# A nanobody against a bacterial lipoprotein

The target is a periplasmic or secreted lipoprotein from bacteria.

Target sequence: MSQLPSVTGRQVIADLGKVGFEVARIRGSHHILIHSDQRRTVVPMHSGETIGRGLLTQILRDCQITRNEFRSLL

Starting nanobody, numbered sequentially along the chain: DVQLVESGGGLVQPGGSLRLSCAASGFTSSDGVMGWFRQAPGKEREFIGAILLSKGNAFYAVSVKGRFTISRDNSKNTLYLQMNSLRPEDTAVYYCAASDVFRMRESYFKYWGQGTLVTVSS

Every structure here is a computed model, so read each effect on binding as a prediction rather than a measurement.

## CDR2 and the target helix around S72

Round 1. Is F59L expected to increase the nanobody's affinity for the target?

Result: No; a decrease is expected. The binder's F59, in CDR2, rests against target V19, E69 and L73. With leucine there, the complex cannot be modelled confidently, which suggests that this patch needs the broad aromatic ring. The starting design remains our template, the best design so far and the one we mutate next.

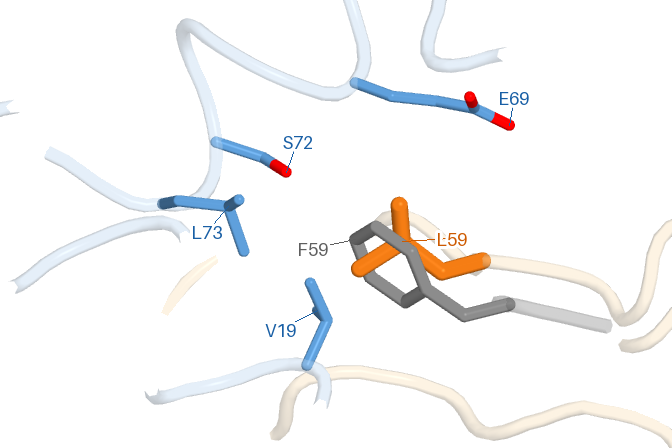
F59L beside target V19, E69, S72 and L73, with the old side chain gray, the new one orange and target residues blue. Dashes in these pictures mark polar contacts in a single prediction; only those that persist from model to model count as bonds in the text.

Round 2. Would the K55T variant bind less well than the template?

Result: No, about as well, by prediction. K55 in CDR2 hydrogen-bonds to the backbone of target S72, whereas threonine makes no consistent contact. That bond seems to be worth little, perhaps because water can replace it. The template keeps K55.

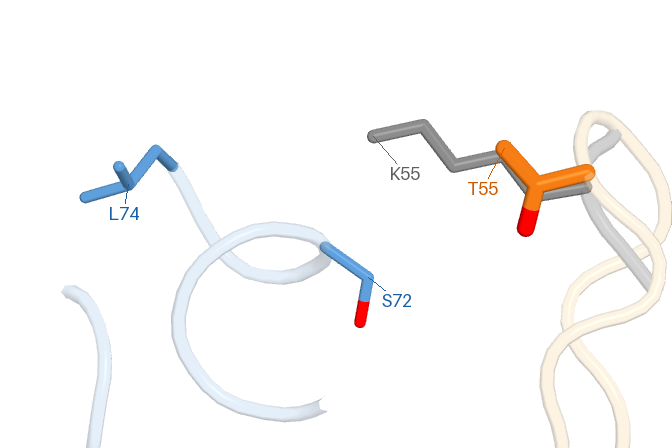
K55T near target S72 and L74.

Round 3. Is there any binding benefit from K55Y with N57K?

Result: None. The pair is a predicted liability. In the template, both CDR2 residues touch target S72. The variant has no reliable binding geometry, so we cannot say which mutation does the harm, and we keep neither.

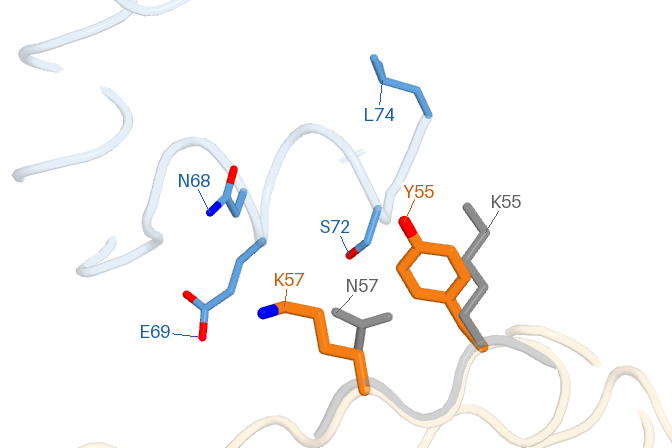
K55Y and N57K laid onto the template's pose, with target N68, E69, S72 and L74.

## CDR3 and the target stretch from K18 to E22

Round 4. With M104Q and R105H, is binding tightened or loosened?

Result: Loosened, by the look of the models. In CDR3, M104 lies against target V19 and makes a backbone-to-backbone hydrogen bond with target K18, while R105 forms a salt bridge with target E22. The variant cannot be placed with confidence. Glutamine is more polar than methionine and histidine is mostly uncharged, so either could be responsible. The template stands.

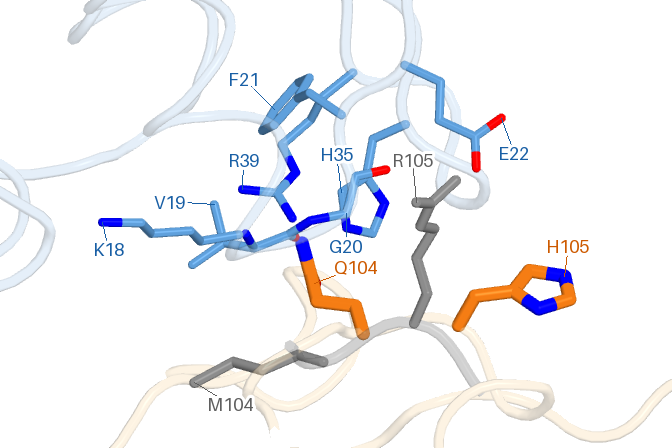
M104Q and R105H laid onto the template's pose, with target residues including K18, V19 and E22.

Round 5. Pick the word for binding with M104F and Y108D: stronger or weaker?

Result: Weaker, the prediction says. M104F puts a rigid ring where flexible methionine meets target V19, and Y108D adds a charge at a CDR3 position with no stable target contact. No trustworthy complex emerges to separate their effects, and both are dropped.

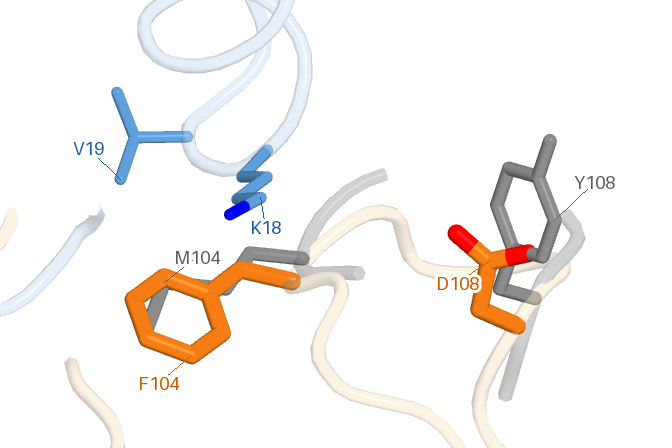
M104F and Y108D, with target K18 and V19.

Round 6. Is N57D with F102W expected to increase affinity?

Result: No; a decrease is expected. The template's N57 touches target S72, and its F102, in CDR3, leans on target K18 and L73. The variant's placement is uncertain, so the new charge and the larger ring both remain suspects. The template is unchanged.

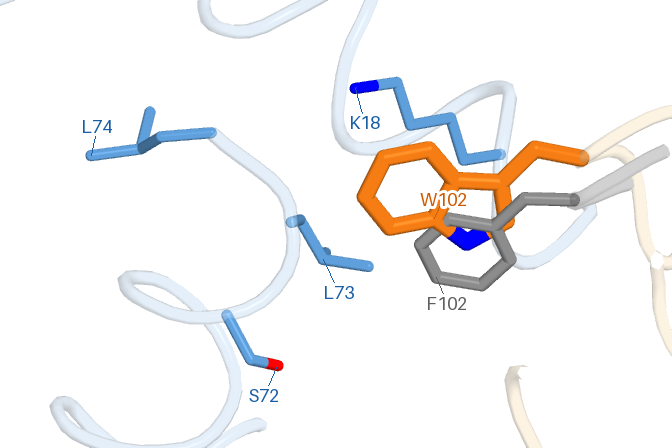
F102W beside target K18, S72, L73 and L74.

## Binder positions 57 and 59, facing target E69

Round 7. Would the N57T variant bind less well than the template?

Result: No, it is predicted to bind better. Asparagine touches only target S72, while threonine reaches E69 too, and the binder's K55 now settles against S72. A compact, branched side chain with a methyl group may fit this helix surface more closely. N57T enters the template.

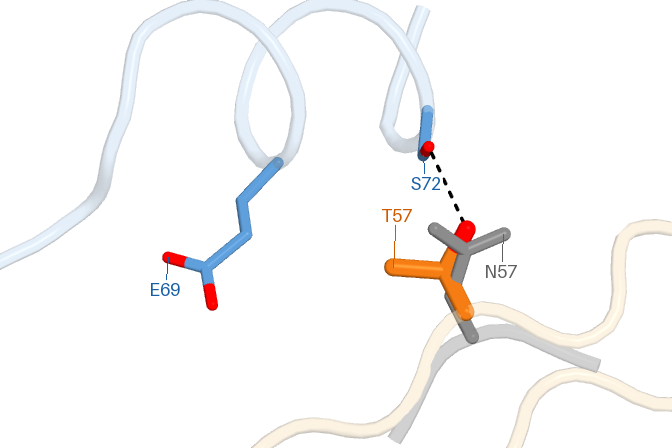
N57T with target E69 and S72.

Round 8. Any binding benefit from T57I?

Result: Yes, a predicted benefit. Isoleucine keeps the branched shape and the contacts with target E69 and S72, but replaces the hydroxyl with hydrocarbon. The contacts that change are in the binder's framework: F47 meets target H35, A61 meets target D37, and V62 gains a backbone hydrogen bond to D37, while K65 loses a salt bridge with target E69. One side chain may thus alter how the whole nanobody sits. We carry I57 forward.

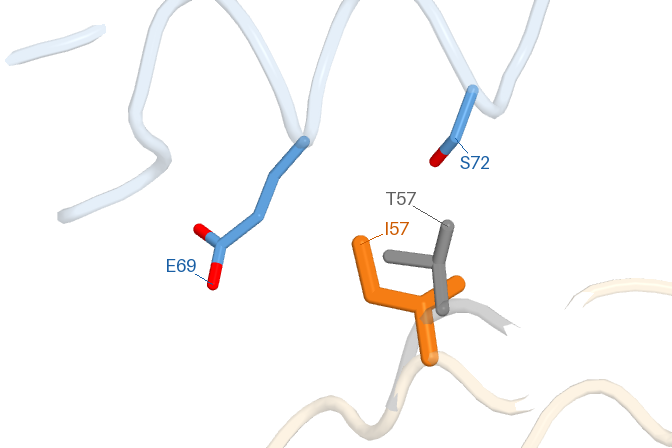
T57I with target E69 and S72.

Round 9. With I57S, is binding tightened or loosened?

Result: Loosened, judging by the model. Serine only grazes target S72. The three new framework contacts disappear and the binder's K65 regains its salt bridge, a reversal that supports the idea that position 57 influences the seating. I57 stays.

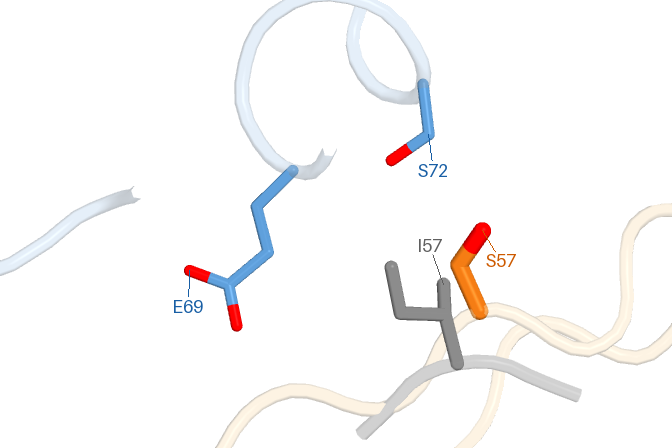
I57S with target E69 and S72.

Round 10. Which word fits the binding of F59L on this template: stronger or weaker?

Result: Weaker, and by a large predicted margin. F59 still covers target V19, E69 and L73, and leucine again yields no dependable complex. The gain at position 57 apparently cannot make up for the ring, so we keep F59.

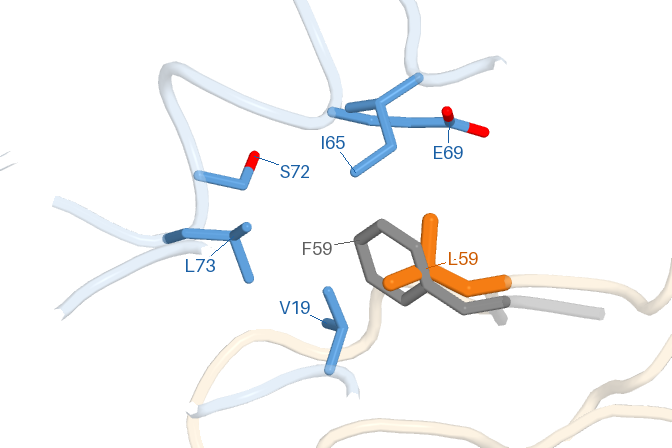
F59L among target V19, I65, E69, S72 and L73.

Round 11. Is F59V expected to increase affinity?

Result: No; a large decrease is expected. Valine is smaller still, probably too short to span target V19, E69 and L73, and no convincing bound arrangement is found. Being hydrophobic does not seem to be enough here. The template stands.

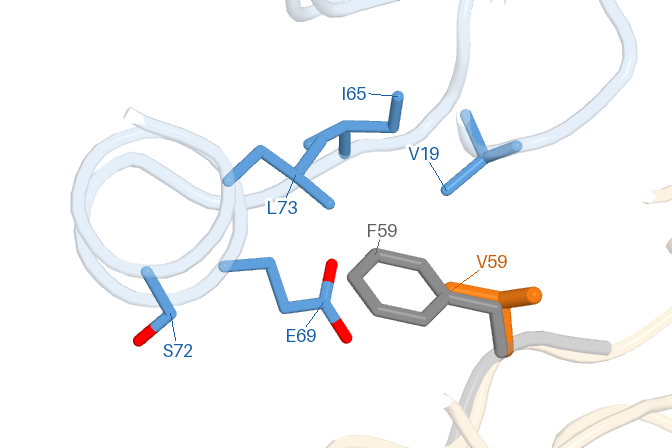
F59V among target V19, I65, E69, S72 and L73.

## Across the CDR2 and CDR3 contacts

Round 12. Would the variant with F102V and R105K bind less well than the template?

Result: No, it is expected to bind better. V102 holds on to target K18 but gives up L73, and K105 preserves the contact and salt bridge with target E22. These contacts do not explain the gain, and neither mutation can be credited alone. Both join the template.

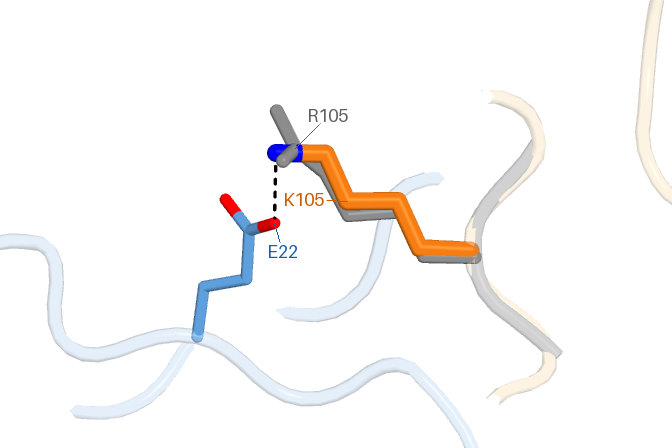
R105K beside target E22.

Round 13. Any binding benefit from L52N with V102Y?

Result: No predicted benefit, and no harm. L52 in CDR2 touches target S72, a contact that asparagine loses. Tyrosine meets target K18 as valine does, and the binder's F59 picks up target I65. Both positions may be tolerant, or the effects may cancel. We keep L52 and V102.

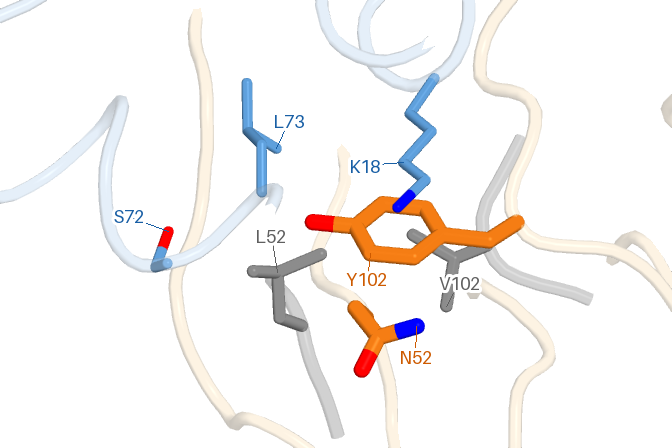
L52N and V102Y, with target K18, S72 and L73.

Round 14. With F59L on the current template, is binding tightened or loosened?

Result: Greatly loosened, by prediction. This time we can inspect the contacts: leucine reaches target V19 and E69 but misses L73. Elsewhere, the binder's V62 loses its packing against target D37, and its K65 gains a salt bridge with E69. The ring's value plausibly lies in spanning the whole patch, and F59 stays.

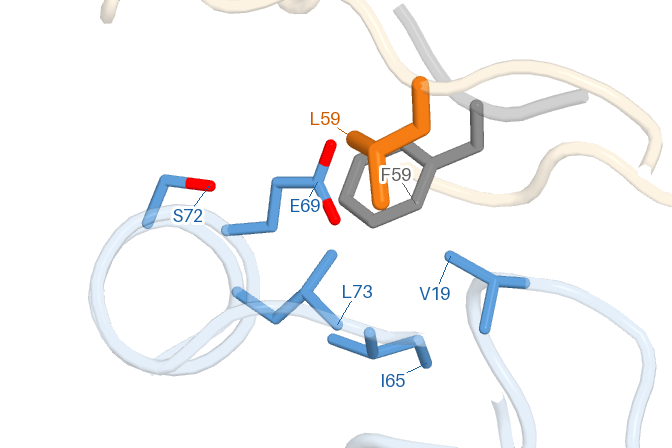
F59L with target V19, I65, E69, S72 and L73.

Round 15. Pick the word for the R103E variant's binding: stronger or weaker?

Result: Weaker, as computed. Glutamate might look like a natural partner for target K18, but both side chains simply rest against it from CDR3, and no salt bridge appears. The contacts leave the loss unexplained. The template keeps R103.

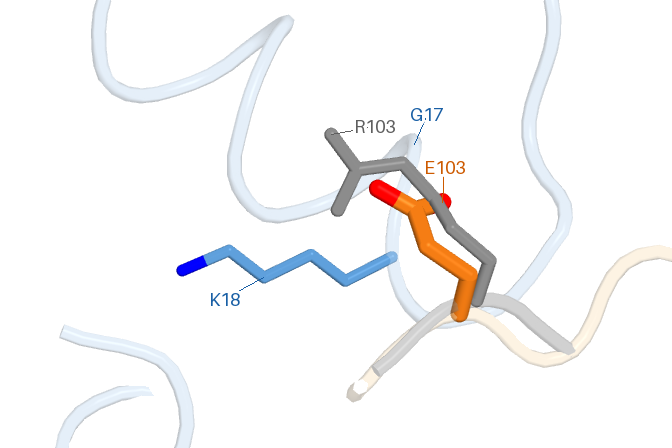
R103E beside target G17 and K18.

Round 16. Is I57L expected to increase affinity?

Result: No; a decrease is expected. In this template I57 only brushes target E69 and S72, and leucine is just as glancing, with a light touch on target N68 as well. Since the two are isomers, branching next to the backbone may be what matters, though such faint contacts cannot settle it. I57 remains.

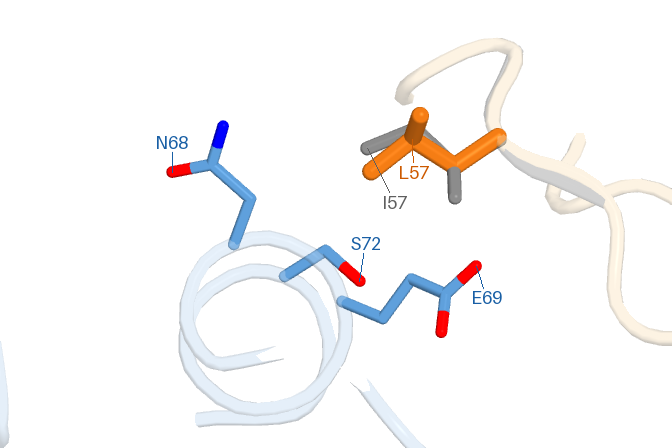
I57L with target N68, E69 and S72.

Round 17. Would the M104N variant bind less well than the template?

Result: Yes, far less well, according to the prediction. The variant has no credible bound position. Asparagine could in principle make the same backbone hydrogen bond with target K18, so the likelier loss is methionine's nonpolar contact with target V19. We keep M104.

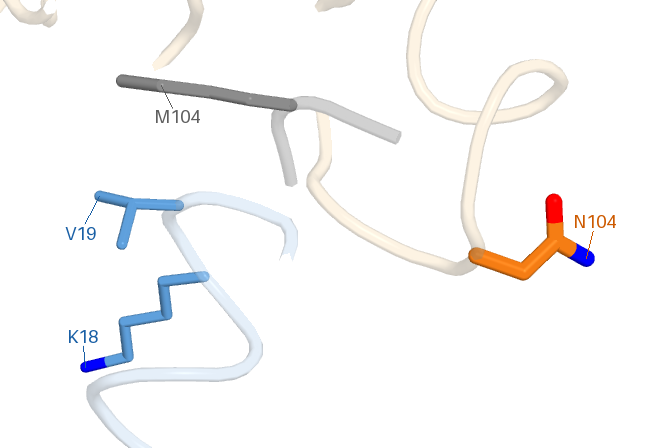
M104N laid onto the template's pose, with target K18 and V19.

## The whole interface

The best design overall is the template from round 12: DVQLVESGGGLVQPGGSLRLSCAASGFTSSDGVMGWFRQAPGKEREFIGAILLSKGIAFYAVSVKGRFTISRDNSKNTLYLQMNSLRPEDTAVYYCAASDVVRMKESYFKYWGQGTLVTVSS

It differs from the start by N57I, F102V and R105K and is predicted to bind far better, with moderate confidence in the modelled interface.

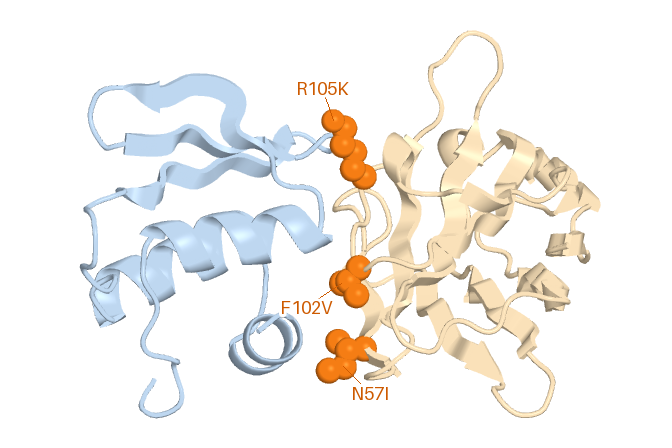
The final complex, with the target pale blue, the binder pale orange and the side chains that differ from the start as orange spheres.

So what does this target want from a binder? Above all, the predictions favor phenylalanine at 59, spanning target V19, E69 and L73, and methionine at 104, against V19 with its backbone bonded to target K18. At 57 they prefer isoleucine, then threonine over asparagine, which points to a hydrophobic side chain branched next to the backbone. Isoleucine also comes with framework contacts to target H35 and D37.

In CDR3, the favored design has arginine at 103 and a positive charge at 105 facing target E22, with K105 and V102 supported only as a pair. Binder position 55 accepts threonine, and 52 and 102 tolerate asparagine and tyrosine together.

The predictions argue against smaller aliphatic residues at 59, asparagine at 104, serine or leucine at 57, and glutamate at 103.